The target, acylphosphatase: MIHKEILVKGKVQGVYFRATAKSVADKMGIRGAVKNTPDGHVWIAAEGPEGVLEEFIDWCRYGPSGAEVSHLEVTEGPLRHYPDFDILRK

The starting design, a 63-residue minibinder: DDDNESSEAFYKHIQKSMADLAKKYRKGHEAIKDKRTFKRMDKAYSSILKDLKKQRKKEEAAQ

This is the structural model for those sequences.
Amino acid sequence: MIHKEILVKGKVQGVYFRATAKSVADKMGIRGAVKNTPDGHVWIAAEGPEGVLEEFIDWCRYGPSGAEVSHLEVTEGPLRHYPDFDILRK
Amino acid sequence: DDDNESSEAFYKHIQKSMADLAKKYRKGHEAIKDKRTFKRMDKAYSSILKDLKKQRKKEEAAQ
């Protein structure tokens, strides 16, 4: 089990990124959170087995229909033990 | 806000995402250059669609 923070840059807000990311994460068994940032990005905290998390990050680089992902910033951090994958509504 | 969209609108969006994935795979998108990556993403979308269909049928049967 590892923890990564993913900052998704590009044309990524207003394209169902958060809703699709939750559905994909739930199918992959990834726990964490996703939100839109004020500066136009999508922020994701993701926890899971290393191989599965790598696949989830590959999906983030592609994104849902309408998204144009230009850059991903991926950083590692300590496990936060998220109980599920949730959309933060702020 | 897209967080409050109906399940039908989200279903159509996932269908569009699957079609777009297949199109970009043919064009050699960097994230989906190999068949294994494409199949993993396609399977995830297909599974999401099956769940959304199943949930809709349960809601209709409960009427």
């Amino acid at each position: 089990m590892i923890h990564k923070e993913i900052l998704v840059k590009g044309k990524v807000q207003g394209v169902y990124f958060r809703a699709t990311a939750k559905s994909v994460a739930d199918k992959m068994g990834i726990r964490g959170a996703v939100k839109n940032t004020p500066d136009g990005h999508v922020w994701i905290a993701a926890e899971g087995p290393e191989g599965v998390l790598e696949e989830f990050i590959d999906w983030c680089r592609y994104g849902p229909s309408g998204a144009e992902v230009s850059h991903l910033e991926v950083t590692e951090g300590p496990l936060r033990h998220y109980p599920d994958f949730d959309i933060l509504r702020k | 806000d897209d967080d409050n969209e109906s399940s039908e609108a989200f279903y159509k969006h996932i269908q569009k995402s699957m079609a777009d994935l297949a199109k970009k795979y043919r064009k050699g998108h960097e994230a989906i250059k190999d068949k294994r990556t494409f199949k993993r993403m396609d399977k995830a979308y297909s599974s999401i669609l099956k769940d959304l269909k199943k949930q809709r049928k349960k809601e209709e049967a409960a009427q």

The binder lays an acidic N-terminal loop and two helices across the site. The loop meets target Tyr16 and Arg18, the first helix runs past target Ala19, Thr20 and Ser65 to Tyr62, and the second helix covers target Lys27, Glu55 and Trp59. All structures and binding outcomes here are computer predictions, reflecting a model's assessment of the interface rather than measurement.

## Round 1: D2E

What does D2E, a longer acid in the binder's N-terminal loop, do? Predicted binding is about the same, so the starting design remains the running best. Glu2 keeps the salt bridge to target Arg18 and rests against that residue, but gives up Asp2's packing and backbone hydrogen bond with target Tyr16. The exchange appears roughly even.

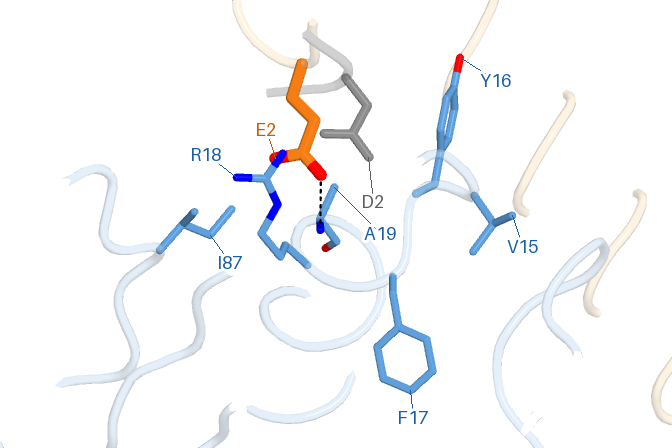
D2E near target Tyr16 and Arg18, with the old side chain gray, the new one orange and target residues blue. Only one of the repeated predictions is pictured each time, with dashes for its possible hydrogen bonds; the text counts only contacts that most of the models share.

## Round 2: E5P

How does the same loop respond to E5P? The calculation favors it, and it joins the running best. Glu5 hydrogen-bonds to target Tyr16; Pro5 loses that bond but lies against both Tyr16 and Ala19. Binder His13 also moves its hydrogen bond from target Val15 to Thr20. Proline may help by stiffening the loop while offering a compact nonpolar surface.

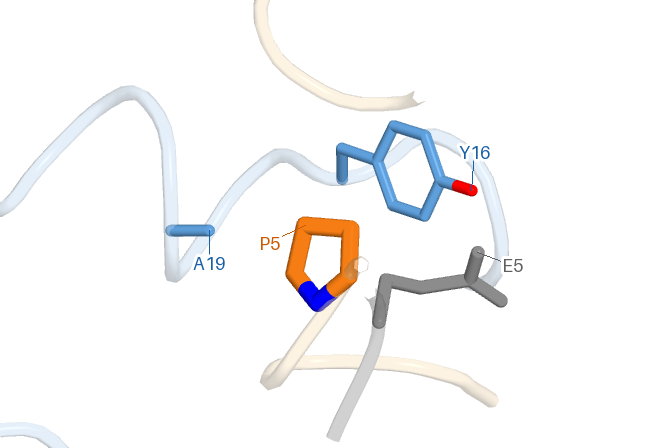
E5P beside target Tyr16 and Ala19.

## Round 3: Y45W

What happens when Y45W enlarges an aromatic ring on the second helix? It is predicted to weaken binding greatly, so Tyr45 stays. Tyrosine hydrogen-bonds to target Trp59, whereas tryptophan only packs against Trp59 and Pro64, and nearby contacts rearrange. The extra surface probably cannot make up for a well-placed hydroxyl.

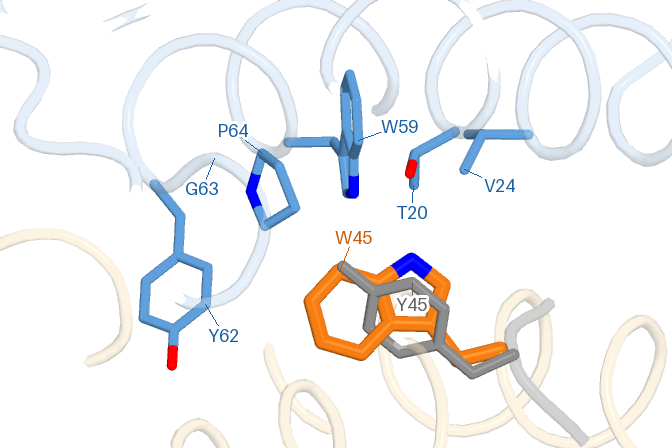
Y45W among target Val24, Trp59, Tyr62 and Pro64.

## Round 4: S17H

How does S17H, on the first helix, fare? The calculation strongly disfavors it, and Ser17 is retained. Histidine preserves the hydrogen bond to the backbone of target Ser65 and adds packing against Pro64 and Ser65, but binder His13 loses touch with Ser65. The ring may crowd a spot suited to a small residue, although the contacts alone do not explain so large a drop.

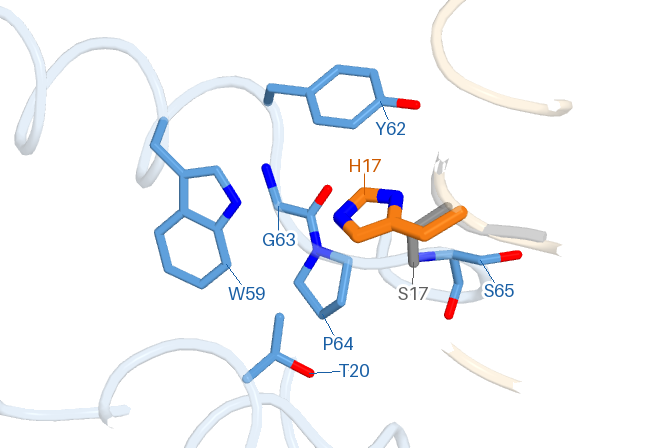
S17H near target Pro64 and Ser65.

## Round 5: D1S

What follows when D1S removes the binder's first acidic side chain? Binding is predicted to strengthen, and Ser1 is carried forward. Asp1's salt bridge to target Arg18 disappears, and serine finds no lasting partner. Elsewhere, binder Asp20 gains a hydrogen bond to target Tyr62. With binder Asp2 and Asp3 next door, the first acid may be redundant, though the source of the gain is unclear.

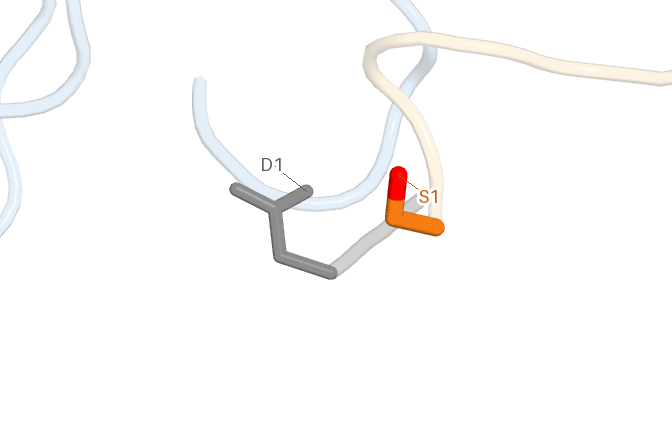
D1S, with the old binder laid onto the new pose and no target residue close enough to draw.

## Round 6: M41I

Does M41I, a branched side chain on the second helix, alter the prediction? Hardly, and the running best keeps Met41. Methionine reaches target Asp58 and Trp59, while isoleucine touches only Trp59. New packing of binder Tyr45 on target Val24, and of binder His13 on target Ser65, may offset the shorter reach.

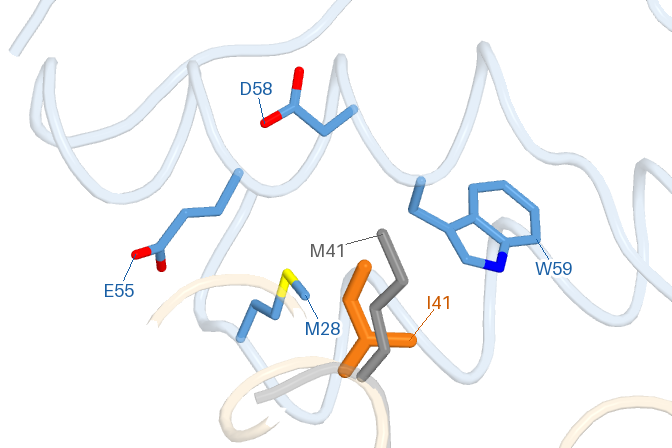
M41I beside target Asp58 and Trp59.

## Round 7: D51P

What does D51P do farther along that helix? It is predicted to destabilize the complex severely and is set aside. Asp51 forms a salt bridge with target Lys27, while proline makes no persistent contact. Proline also lacks the backbone NH that a helix needs, so distortion may compound the loss of the charge pair.

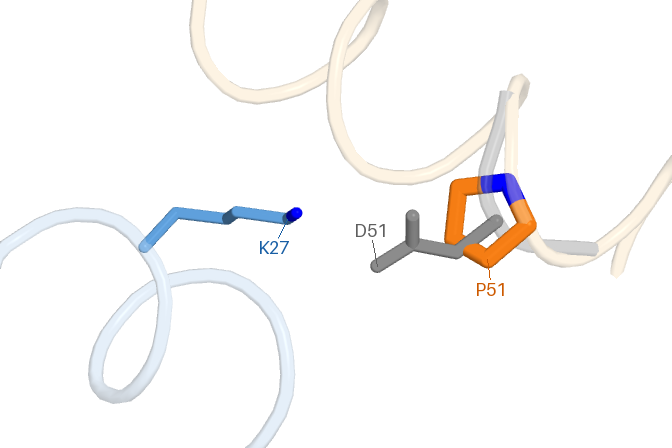
D51P opposite target Lys27.

## Round 8: P5Q

How does glutamine compare with proline in the loop substitution P5Q? Predicted binding diminishes sharply, so Pro5 remains. Glutamine does not take over the packing against target Tyr16 and Ala19. Binder Asp2 also lets go of target Gly14, and binder Asp3 of target Ile87, which suggests that proline positions the whole loop.

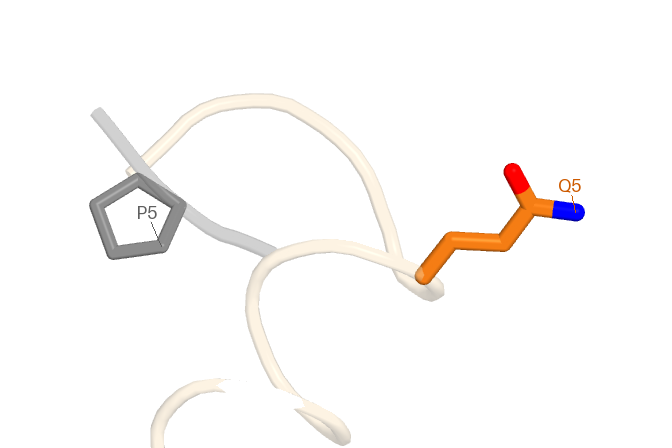
P5Q, with the old binder laid onto the new pose and no target residue within drawing range.

## Round 9: R40V

What comes of R40V, which trades a charge on the second helix for a small hydrophobe? The calculation is essentially indifferent, and Arg40 stays. Valine loses the salt bridge to target Glu55 but still rests against it. That charge pair seems to add little, as is common where water competes for both partners.

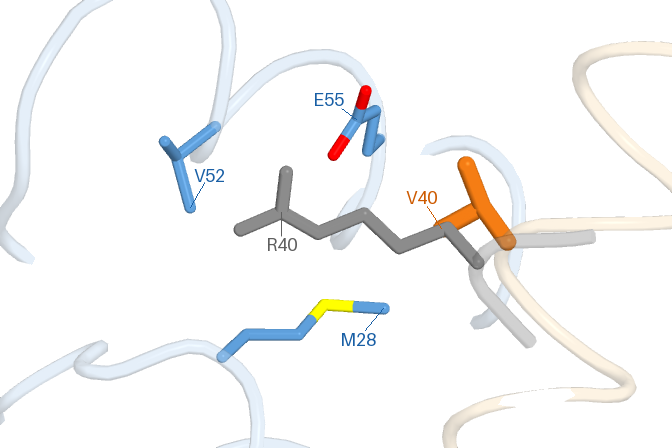
R40V near target Met28, Val52 and Glu55.

## Round 10: R56I

And what of R56I, toward the end of the second helix? It is predicted to boost binding and enters the running best. Neither arginine nor isoleucine holds a contact with the target here, though binder His13 regains its packing on target Ser65. The effect is presumably indirect, and the contacts do not account for it.

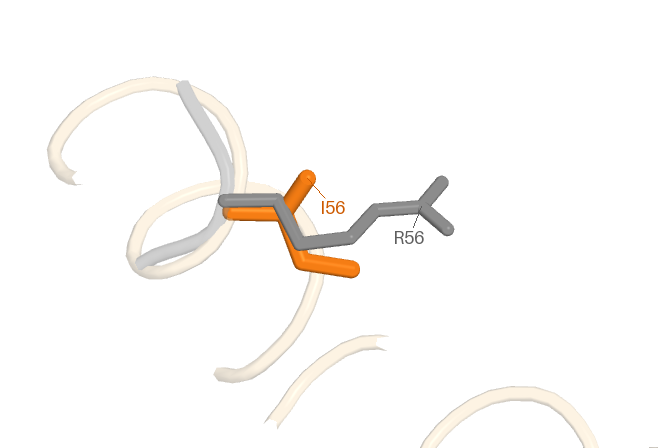
R56I, with no target residue near enough to show.

## Round 11: K24A

Does shortening a side chain on the first helix with K24A matter? Predicted binding barely moves, leaving the running best unchanged. Alanine sits against target Tyr62 as lysine does, so that contact appears to need neither the long chain nor its charge.

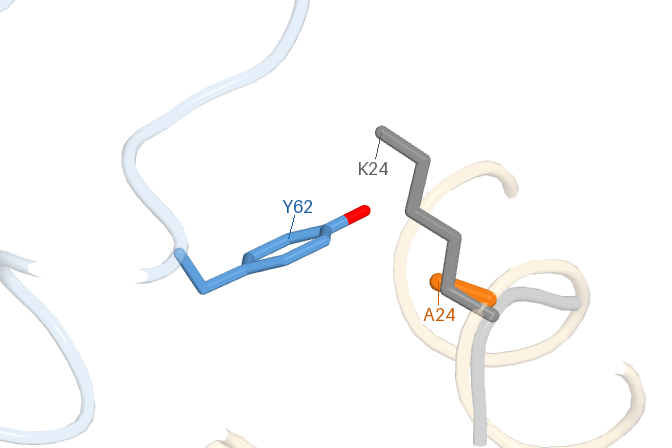
K24A beside target Tyr62.

## Round 12: I32V, T37R and I48T

How do I32V, T37R and I48T fare together? The complex is predicted to be about as stable as before, and none is adopted. In the loop between the binder's helices, Val32 maintains the contact with target Tyr62. Arg37 forms a salt bridge with target Asp58, which threonine only grazes, while Thr48 gives up most of isoleucine's packing on target Ser23, Val24 and Lys27. A gain and a loss may cancel, but their effects cannot be separated.

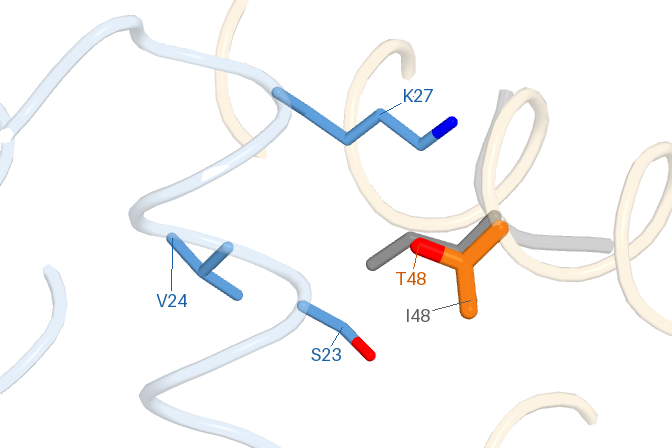
I48T facing target Ser23, Val24 and Lys27.

## Round 13: S17L, D20F and I32W

What happens when S17L, D20F and I32W add hydrophobic bulk? The set is heavily disfavored by the calculation and is dropped. In the running best, Ser17 hydrogen-bonds to the backbone of target Ser65, Asp20 hydrogen-bonds to target Tyr62, and Ile32 leans on that tyrosine. The variant cannot be placed reliably, so its contacts are unknown. Crowding and lost hydrogen bonds are plausible causes, with no single substitution identifiable as responsible.

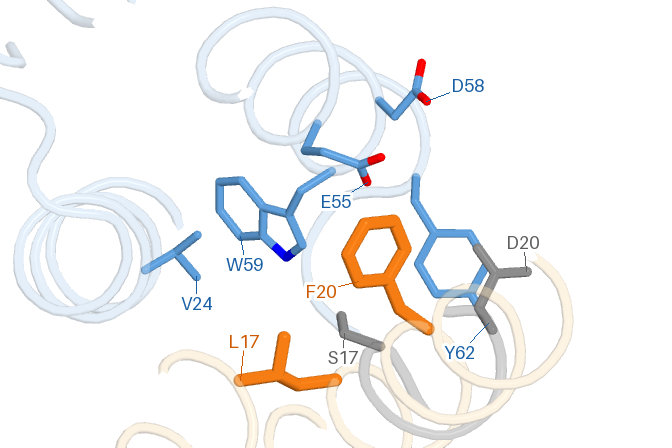
D20F and S17L, with the old binder laid onto the new pose, near target Asp58, Trp59 and Tyr62.

## Round 14: L21S, I32G and T37I

Where do L21S, I32G and T37I lead? Together they are predicted to weaken binding substantially, so the running best stands. Binder Leu21 and Ile32 both pack against target Tyr62; Ser21 turns instead to target Pro64 and Ser65, while Gly32 and Ile37 have no stable partner. The binder shifts, and its Asp2 loses target Gly14 and Arg18. Removing the nonpolar cover from Tyr62 may loosen the whole arrangement, though the substitutions are not tested separately.

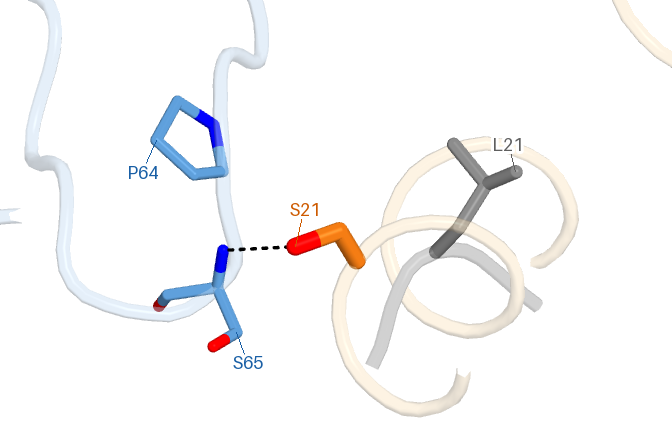
L21S, with the old binder laid onto the new pose, beside target Pro64 and Ser65.

## Round 15: K16L

What is the effect of K16L on the first helix? The calculation shows no clear preference, and Lys16 is kept. Lysine lies against target Ser65, which leucine merely brushes. Either that contact matters little, or gains elsewhere compensate, such as a hydrogen bond from binder His13 to the backbone of target Val15.

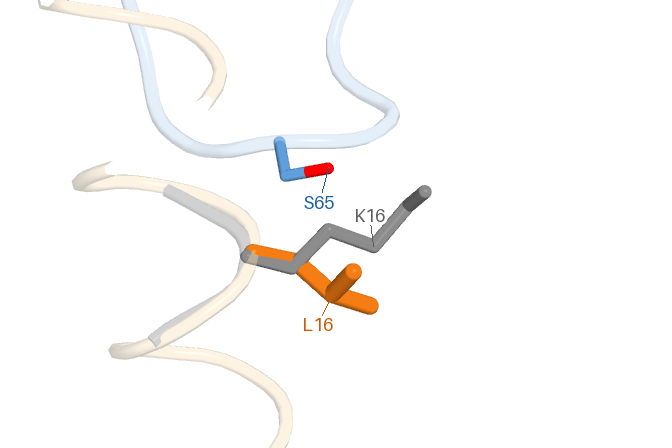
K16L near target Ser65.

## Round 16: A9D

How does an added acid, A9D, sit early in the first helix? Predicted binding stays about level, so Ala9 remains. Both side chains only skim target Tyr16, which suggests an edge position with room for a charge but no partner for it.

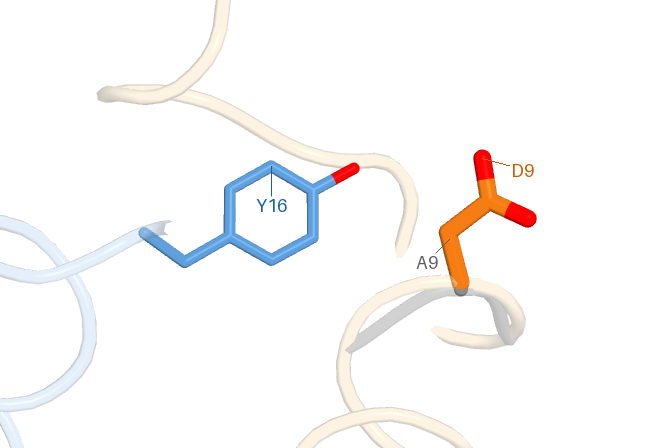
A9D beside target Tyr16.

## Round 17: M18K, K24A and M41I

What results from combining M18K, K24A and M41I? They are predicted to stabilize the complex, and all three pass into the running best. Binder residue 18 has no lasting target contact before or after, Ala24 stays on target Tyr62, and Ile41 keeps target Trp59 while releasing Asp58. Binder His13 gains packing on target Pro64, and binder Thr37 on target Glu55. K24A and M41I are each neutral in earlier rounds, so the benefit could come from M18K or from the combination.

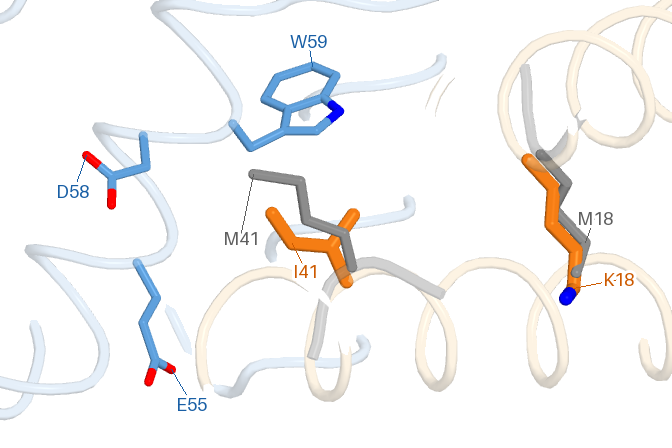
M41I and M18K, shown with target Glu55, Asp58 and Trp59.

## Round 18: F10Y, I14K and S47A

How does the binder take F10Y, I14K and S47A? Predicted binding diminishes steeply, and the set is discarded. Beforehand, Phe10 covers target Ala19, Thr20 and Ser23, Ile14 lightly touches target Thr20, and Ser47 hydrogen-bonds to target Lys27. No trustworthy placement emerges for the variant. Burying a hydroxyl or a charge near Thr20 could be costly, as could losing the bond to Lys27, but these remain conjectures.

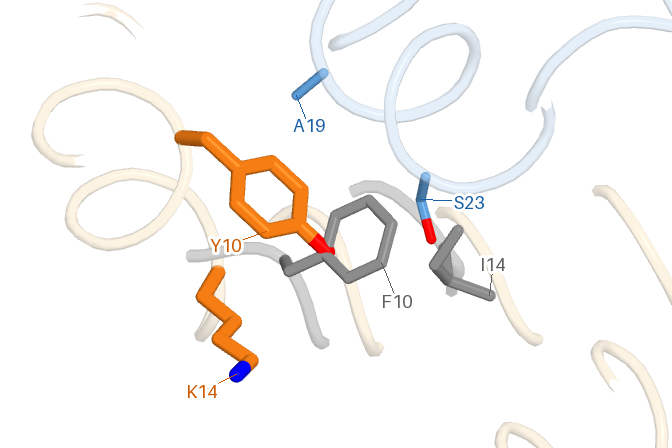
F10Y and I14K, with the old binder laid onto the new pose, near target Ala19 and Ser23.

## Round 19: A24F

What does an aromatic ring bring in A24F? The calculation disfavors it, so Ala24 stays. Phenylalanine touches target Tyr62 as alanine does, yet distant binder Asp2 loses its salt bridge to target Arg18 and its hydrogen bonds to the backbone of Gly14 and Val15. Since both alanine and flexible lysine are tolerated, rigid bulk may be nudging the binder out of position.

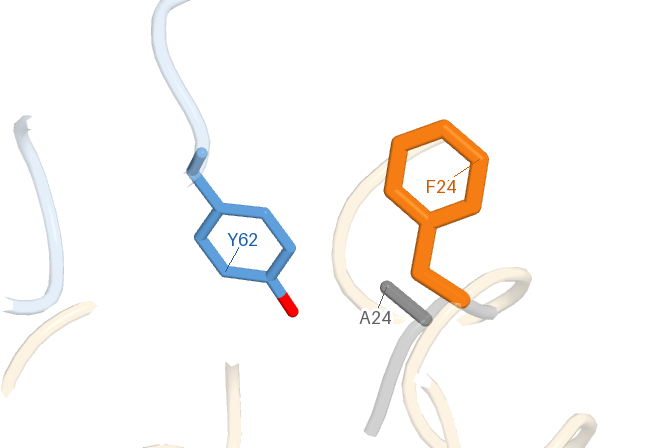
A24F beside target Tyr62.

## The overall best and what the target wants

The best design of the series carries D1S, E5P, M18K, K24A, M41I and R56I, and the calculation strongly favors it over the start.

Its sequence: SDDNPSSEAFYKHIQKSKADLAKAYRKGHEAIKDKRTFKRIDKAYSSILKDLKKQIKKEEAAQ

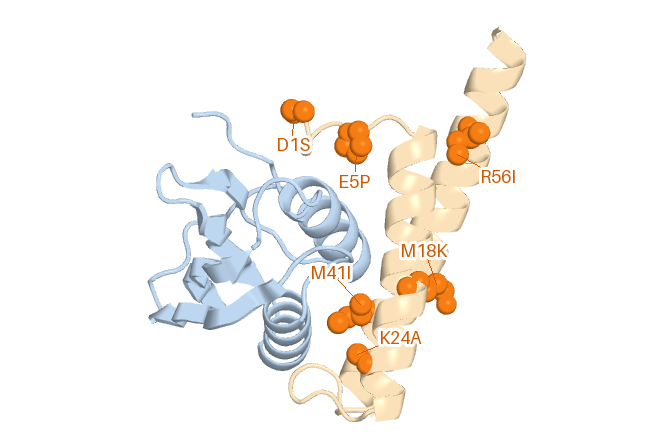
The whole final complex, with the target pale blue, the binder pale orange and side chains that differ from the start as orange spheres.

In the binder's N-terminal loop, the predictions favor proline at position 5, against target Tyr16 and Ala19. The best design keeps acids at positions 2 and 3 for target Arg18, with Asp3 also reaching target Arg89, while position 1 needs none.

Along the first helix, the favored pattern is Phe10 over target Ala19, Thr20 and Ser23, His13 hydrogen-bonded to target Thr20, and small Ser17 and polar Asp20 bonded to target Ser65. Binder Leu21 and the connecting loop's Ile32 give target Tyr62 an aliphatic cover, with alanine sufficient at position 24. Apart from positions 17 and 24, this picture rests on modelled contacts and grouped substitutions.

On the second helix, the predictions favor Tyr45 hydrogen-bonded to target Trp59, a medium hydrophobe at position 41, and Asp51 paired with target Lys27, which binder Ser47 and Ile48 also touch. Binder positions 9, 16 and 40 tolerate the alternatives tried.

The predictions argue against larger rings at binder positions 17, 24 and 45, against glutamine at 5, and against proline at 51 within the helix. They also disfavor combinations that strip or overfill the surroundings of target Tyr62, or that bring extra polarity to binder positions 10 and 14 while removing the hydroxyl at 47.